The target is CusR, a DNA-binding transcriptional activator from Pseudomonadota.

Target sequence: MTRGATRITLTSKEFTLLEFFLRHQGEVLPRSLIASQVWDMNFDSDTNAIDVAVKRLRAKIDNDFEPKLIQTVRGVGYMLEVPDGR

Starting nanobody, numbered sequentially along the chain: QVQLQESGGGLVQAGDSLRLSCAASGRTISTYLVGWFRQAPGKEREFVAASASGTYYADSVKGRFTISRNNAKNTVYLQMNSLKPEDTAVYYCVAASPYLAPLAPFAAAFNYWGQGTQVTVSS

The predicted pose of the binder on its target:
Amino acid sequence: MTRGATRITLTSKEFTLLEFFLRHQGEVLPRSLIASQVWDMNFDSDTNAIDVAVKRLRAKIDNDFEPKLIQTVRGVGYMLEVPDGR
Amino acid sequence: QVQLQESGGGLVQAGDSLRLSCAASGRTISTYLVGWFRQAPGKEREFVAASASGTYYADSVKGRFTISRNNAKNTVYLQMNSLKPEDTAVYYCVAASPYLAPLAPFAAAFNYWGQGTQVTVSS
């Protein structure tokens, strides 16, 4: 069930991350790709900043809603997937 | 695959009203998140309005614009009242999965875009 949009306030980083996911709906995005595209090319990929940012984004746009849009792909990264898109 | 075609744009004077229509084909859009974005010259695309289980408006148009739809005609409308020169833009009809409704203000959430219709409001 989809309800109308809740007013959602995102930090600059969270917004950039969400836009990247939305532009790549249905694509598995490796952590290294997310790091380079969202966290500046000079950002070290060894930090847990990506996982923290995804957790914060989920709390704002995903945890209170069904179906869940942001999926963890174990050992690889993350994917935003709309369920009826197959 | 949904195809969207806007109509009803034109040149009007400030204070006038205009109604945009968006004919959808390929699939019925009765359960879709539908909406309107606009893009003024030199600016990024801006959220205007969306309809899913409820209706949502950008603050700049709230009270002046009304989104509606006729599911029997598979058509979405934008009634624009009290038009201002700053409303001048190309207006795009958009559609997406209803599951993306919480993200309606984000242009990237929408997979289906019409070709756009020009609205010009002179003072």

All the structures and binding outcomes here were computed, and none was measured.

## Design 1: Y56R, L103N, N111A

In the starting nanobody, Tyr56 of CDR2 rested on the target's Ala5. In CDR3, Leu103 sat against the target's Leu18, Leu22 and Ile61, and Asn111 grazed Gln25. With all three mutated, the design ranked far lower and could not be placed reliably on CusR. Putting polar asparagine into a hydrophobic patch is a plausible cause, though the mutations were not separated.

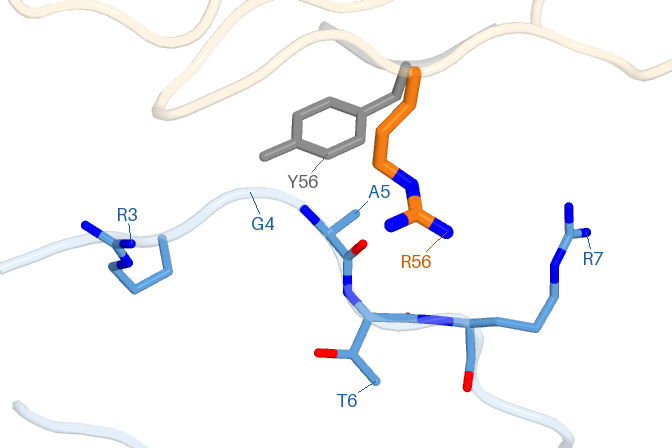
Y56R overlaid on the starting pose near target residues Arg3 to Arg7, with the old side chain gray, the new one orange and the target's residues blue. Only one of the repeated predictions is pictured each time, with dashes for its possible hydrogen bonds; the discussion ignores those that don't recur across predictions.

## Design 2: L100M, F106W, A108R

These three CDR3 residues all made nonpolar contacts: Leu100 with the target's Val82, Phe106 with Leu10, Phe15 and Leu18, and Ala108 with Leu22. Predicted binding was sharply reduced, and no dependable pose emerged. Tryptophan and arginine both add bulk, so crowding may have contributed.

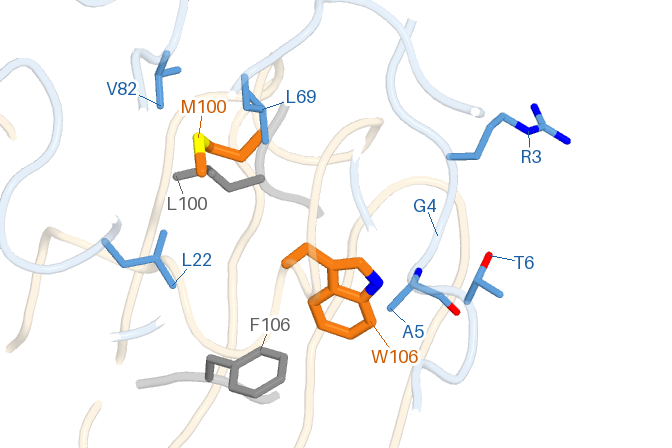
F106W and L100M overlaid on the starting pose, with target residues including Leu22, Leu69 and Val82.

## Design 3: S97G, L100M

The binder's Ser97 only brushed the target's Val82, while Leu100 lay against it. The pair ranked worse than the start, with an uncertain placement. Glycine loosens a backbone and methionine is more flexible than leucine, so CDR3 may have held its shape less well.

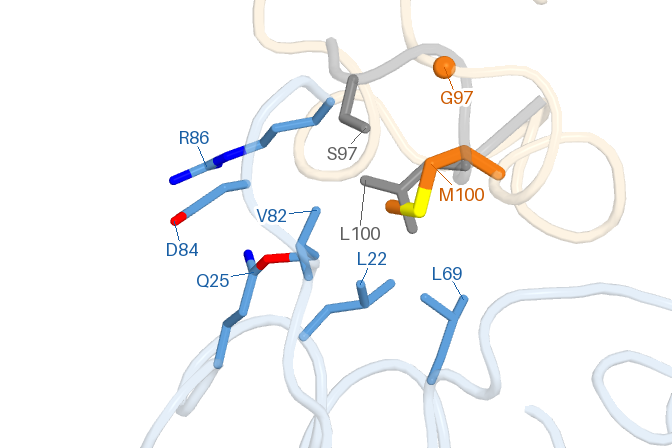
L100M and S97G, with target residues including Leu69, Val82 and Arg86.

## Design 4: P98Q, A108D

Pro98 of the binder had no lasting contact with CusR, and Ala108 touched the target's Leu22. Predicted affinity was lower, and the binding geometry was left unresolved. Losing proline could relax the loop, while aspartate would bring a charge up against a leucine. The starting nanobody remained the current lead.

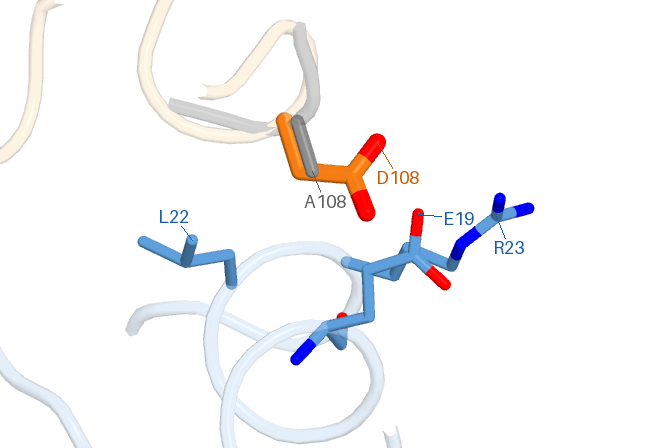
A108D overlaid on the starting pose beside the target's Glu19, Leu22 and Arg23.

## Design 5: L100W, A101Y, F106I

Leu100 contacted the target's Val82, Ala101 had no regular partner, and Phe106 lay across the target's Leu10, Phe15 and Leu18. This combination ranked lower and gave no trustworthy pose. Two adjacent large aromatics may have been hard to accommodate, but the result says little about any one mutation.

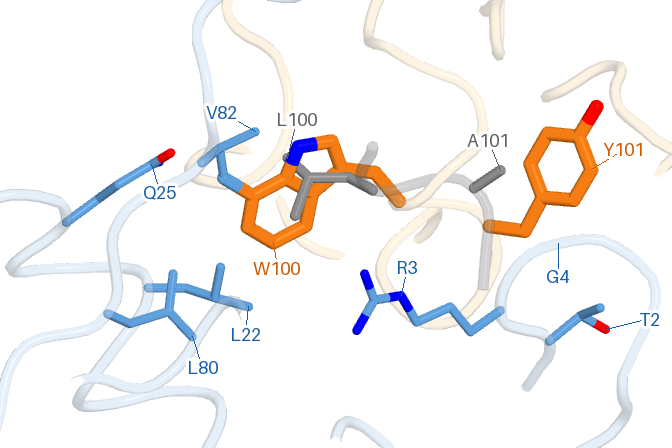
L100W and A101Y, with target residues including Leu22, Gln25, Leu80 and Val82.

## Design 6: Y99R, P105W

In CDR3, Tyr99 leaned on the target's Pro67, Val82 and Pro83, and Pro105 just reached Ala5. Predicted binding was improved, and this design became the current lead.

Arg99 formed a salt bridge with the target's Asp62, hydrogen-bonded to the backbone of Ile61 and Pro67, and lay against Phe65, Pro67, Leu69 and Pro83. Trp105 met the target's Arg7. The pose shifted, bringing the binder's Tyr32 onto Gly85 and Leu100 onto Leu69, while Leu103 left Leu22 and Ile61. Arginine seems well suited to this site, since its long stem can run along nonpolar residues while its charged tip reaches an acid and backbone carbonyls.

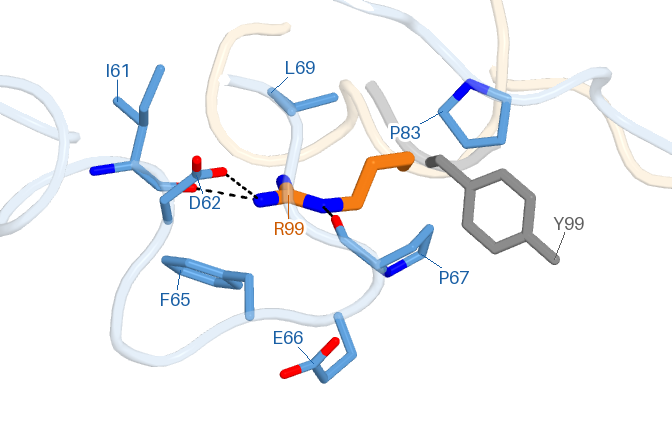
Y99R among target residues including Ile61, Asp62, Phe65, Pro67 and Leu69.

## Design 7: R99Y

This mutation restored tyrosine in place of the arginine paired with the target's Asp62, keeping Trp105. It ranked worse than the current lead. Tyr99 returned to the target's Pro67, Val82 and Pro83 without the salt bridge or backbone hydrogen bonds. As the pose moved, Leu103 regained Ile61, but the binder's Tyr32 lost Gly85 and Leu100 lost Leu69. The reversion showed that Arg99 itself contributed, leaving the separate value of Trp105 unknown.

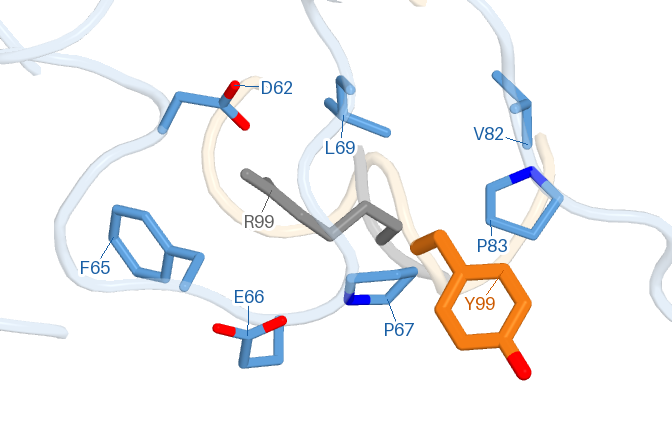
R99Y, with target residues including Asp62, Pro67, Val82 and Pro83.

## Design 8: F106I

In the current lead, the binder's Phe106 touched the target's Leu10 and Phe15. With isoleucine there the design ranked higher, and the mutation was carried forward. Ile106 gave up Leu10 but contacted Phe15, Leu18 and Leu22, all on a target helix, and the binder's Ala109 settled against Leu22. A compact branched side chain probably fitted this surface more closely than a flat ring. The same mutation had been part of design 5, so a poorly ranked combination can contain a change that helps in another background.

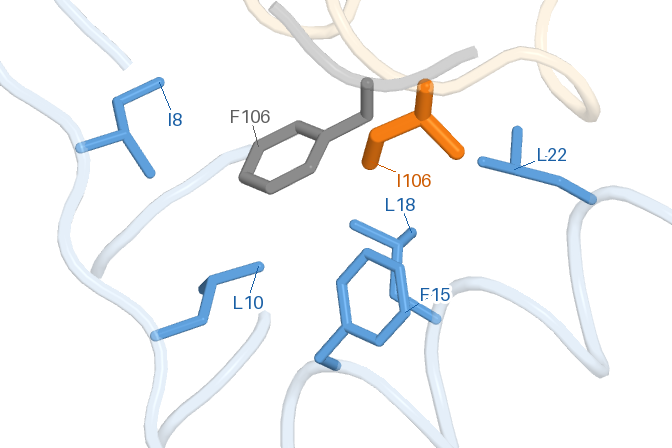
F106I beside the target's Ile8, Leu10, Phe15, Leu18 and Leu22.

## Design 9: S97Y

The binder's Ser97 made only glancing contact with the target's Val82 and Pro83. Tyrosine here gave a much lower predicted affinity, and no convincing complex was modelled. There may have been no room for a ring, or serine may have helped shape CDR3. The latter would also fit the result with glycine in design 3.

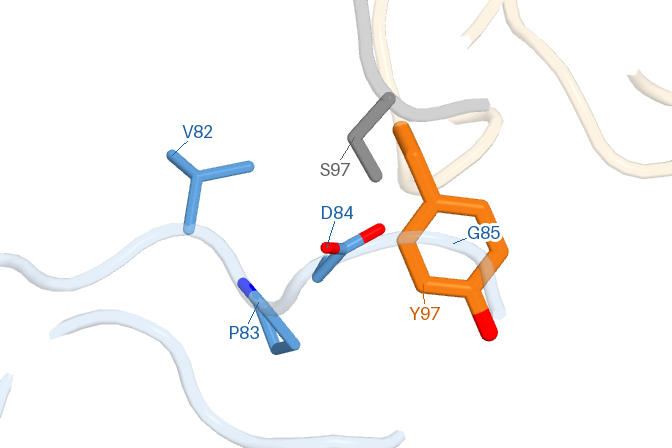
S97Y near target residues Val82 to Gly85.

## Design 10: R99L

Arg99 was bonded to the target's Asp62 and the backbone of Ile61 and Pro67, and also touched Phe65 and Leu69. The leucine version ranked far worse. Leu99 lay against the target's Thr2, Pro67, Val82 and Pro83 in a shifted pose, where the binder's Leu100 lost Leu69 and Pro102 lost Phe65. As with tyrosine, nonpolar contact apparently could not replace the charged tip.

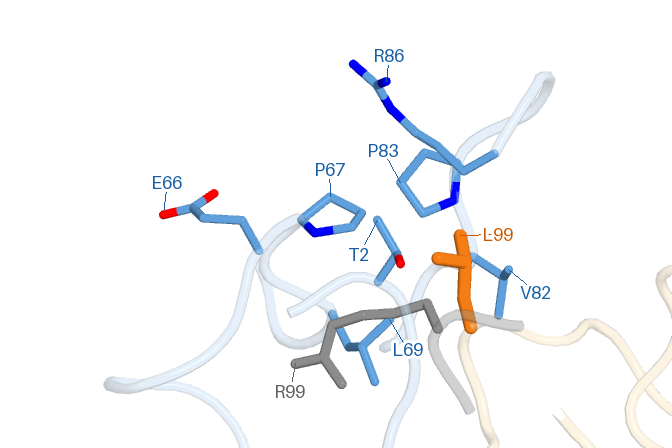
R99L, with target residues including Thr2, Pro67, Val82 and Pro83.

## Design 11: R99P, P102R

These mutations swapped two CDR3 residues: Arg99, the partner of the target's Asp62, and Pro102, which rested on Phe65. Predicted binding was greatly reduced.

Pro99 made no consistent contact. Arg102 took over the Asp62 salt bridge, hydrogen-bonded to the backbone of Ile61, Glu66 and Pro67, and touched Phe65 and Leu69. The pose changed, with the binder's Pro98 reaching Val82 and Pro83, and Leu103 trading Leu18 for Leu69. The contacts alone do not explain so large a drop, but delivering arginine from another position may have distorted the loop.

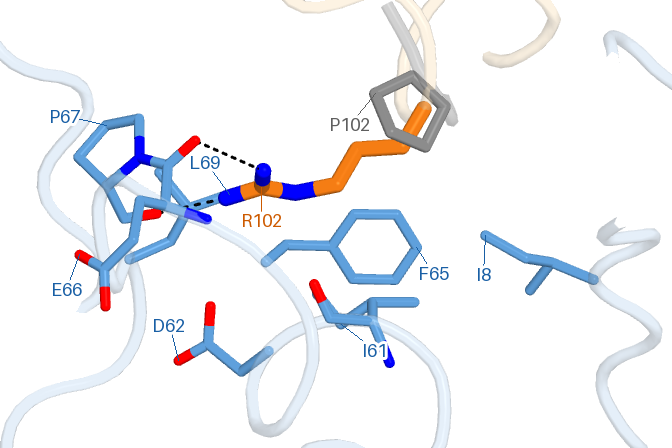
P102R among target residues including Ile61, Asp62, Phe65, Glu66 and Pro67.

## Design 12: Y57M

Tyr57 in CDR2 skimmed the target's Thr2. Predicted binding was essentially unchanged, and the current lead was kept. Met57 made similarly faint contact with Thr2 and Arg3, suggesting that little depended on this side chain.

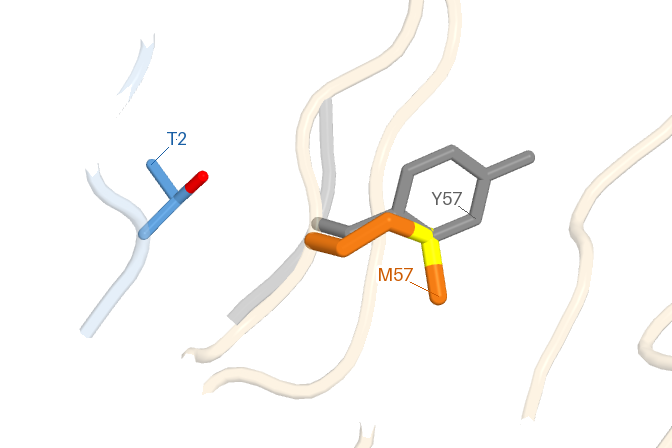
Y57M beside the target's Thr2.

## Design 13: L100R, P102F

The binder's Leu100 spanned the target's Leu69 and Val82, and Pro102 sat on Phe65. This design ranked far below the current lead and lacked a reliable pose. A charge between two hydrophobic residues could be costly, as could losing proline's constraint on the loop.

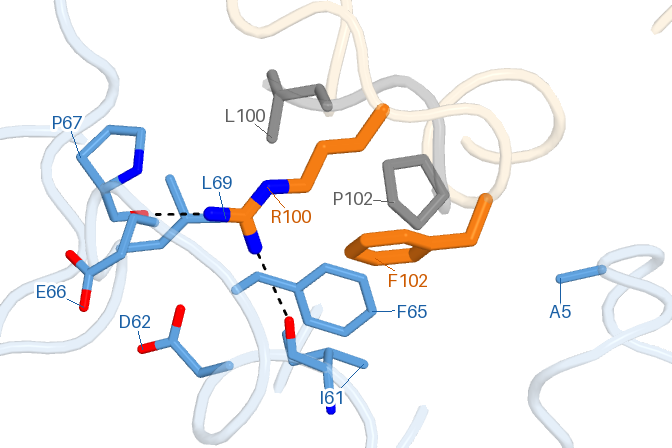
L100R and P102F, with target residues including Asp62, Phe65, Pro67 and Leu69.

## Design 14: D59N, P98D, R99V

Asp59 in CDR2 was in marginal contact with the target's Thr2, Pro98 had no stable partner, and Arg99 held the polar network around the target's Asp62. Predicted affinity was far lower.

Asn59 made no lasting contact, and the binder's Tyr56 came to rest on Thr2. Asp98 formed a salt bridge with the target's Arg86, while Val99 touched Pro67, Val82, Pro83 and Arg86. Judging from the other replacements at 99, losing arginine was the likeliest cause, and a salt bridge elsewhere did not make up for it.

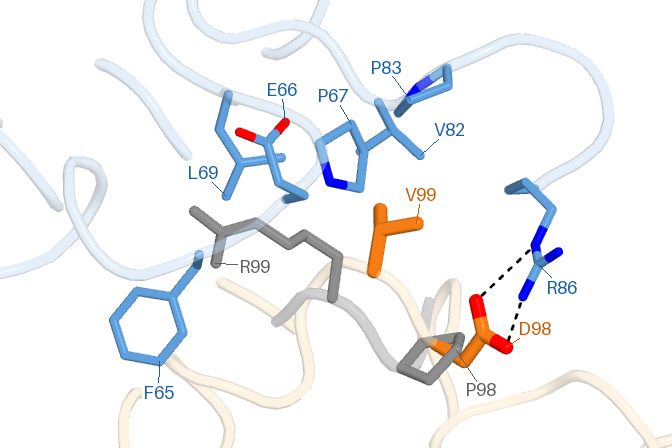
R99V and P98D, with target residues including Pro67, Val82, Pro83 and Arg86.

## Design 15: Y56R, Y57M, N111R

By now the binder's Tyr56 had no persistent contact, while Tyr57 grazed the target's Thr2 and Asn111 grazed Gln25. The triple mutant ranked better and took over as the current lead.

Arg56 lightly touched the target's Arg3, Gly4 and Thr6, Met57 had no steady partner, and Arg111 still only brushed Gln25. These faint contacts do not account for the gain. Y57M alone had been neutral, which points toward one or both arginines or the combination.

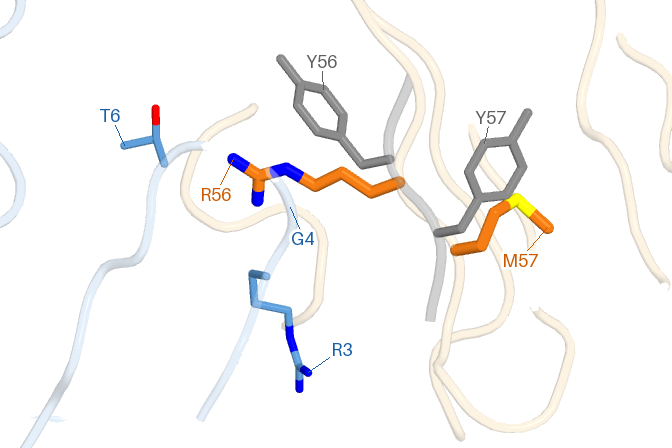
Y56R and Y57M near the target's Arg3, Gly4 and Thr6.

## Design 16: R99A

In the new lead, Arg99 still engaged the target's Asp62, the nearby backbone, Phe65 and Leu69. Trimming it to alanine made the design rank much lower. Ala99 touched only the target's Pro67 and Pro83, presumably lacking both the reach and the charge that this site favored.

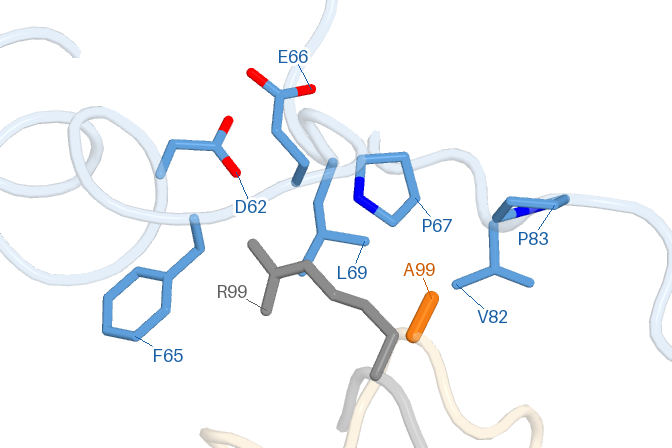
R99A, with target residues including Asp62, Phe65, Pro67 and Pro83.

## Design 17: S97V, I106L, A108S

The binder's Ser97 now touched the target's Val82 and hydrogen-bonded to the backbone of Arg86. Ile106 covered Phe15, Leu18 and Leu22, and Ala108 contacted Leu22 and made a backbone hydrogen bond to Gln25. Predicted binding was heavily reduced, with no credible pose. Valine removes a hydroxyl, leucine moves the branch point and serine adds polarity beside Leu22, so any of these modest changes could have disturbed the fit.

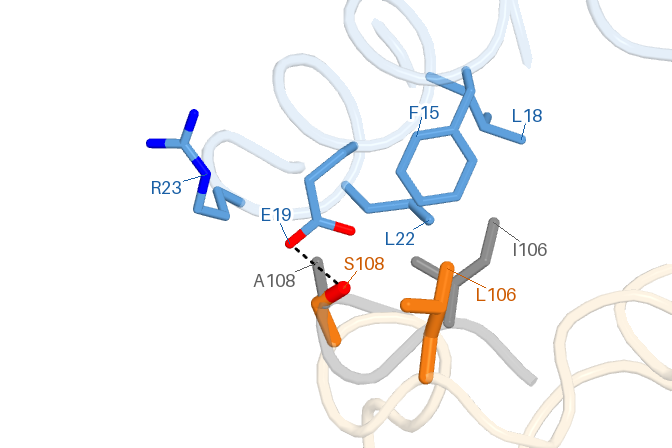
A108S and I106L beside target residues including Phe15, Leu18 and Leu22.

## What the predictions favor against CusR

The best overall was design 15, carrying Y56R, Y57M, Y99R, P105W, F106I and N111R. It ranked far higher than the start, with a moderately confident predicted interface.

Final sequence: QVQLQESGGGLVQAGDSLRLSCAASGRTISTYLVGWFRQAPGKEREFVAASASGTRMADSVKGRFTISRNNAKNTVYLQMNSLKPEDTAVYYCVAASPRLAPLAWIAAAFRYWGQGTQVTVSS

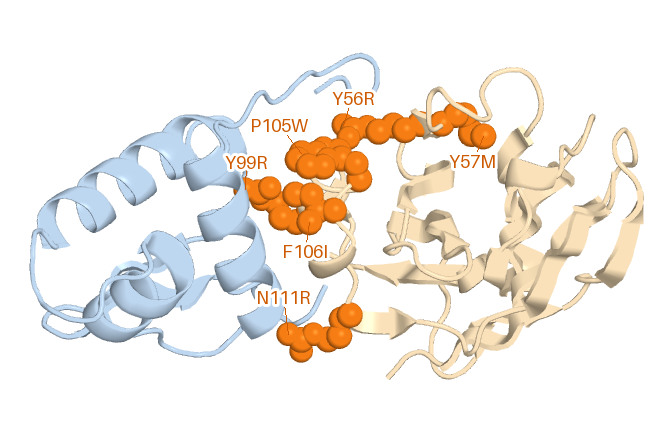
The whole final complex, with the target pale blue, the binder pale orange and the side chains that differ from the start as orange spheres.

The predictions favor an interface carried by CDR3. The clearest preference is arginine at binder position 99, reaching the target's Asp62 and the backbone of Ile61 and Pro67. Around it, the binder's Leu100 covers Leu69 and Val82, Pro102 rests on Phe65, and the small, polar Ser97 bonds to the backbone of Arg86.

The target's helical patch of Phe15, Leu18 and Leu22 favors compact nonpolar side chains: isoleucine over phenylalanine at 106, supported by Leu103, Ala108 and Ala109. The binder's Trp105 lies against the target's Met1, Arg3, Leu10 and Phe15 in the final model, though its contribution was never isolated. Neither were those of the peripheral Arg56 and Arg111.

The predictions argue most firmly against replacing or relocating Arg99 and against a bulky ring at 97. Polar or charged residues at 100, 103 or 108, and loss of the prolines at 98 or 102, also appeared only in lower-ranked designs, but always alongside other mutations, so those cautions are weaker.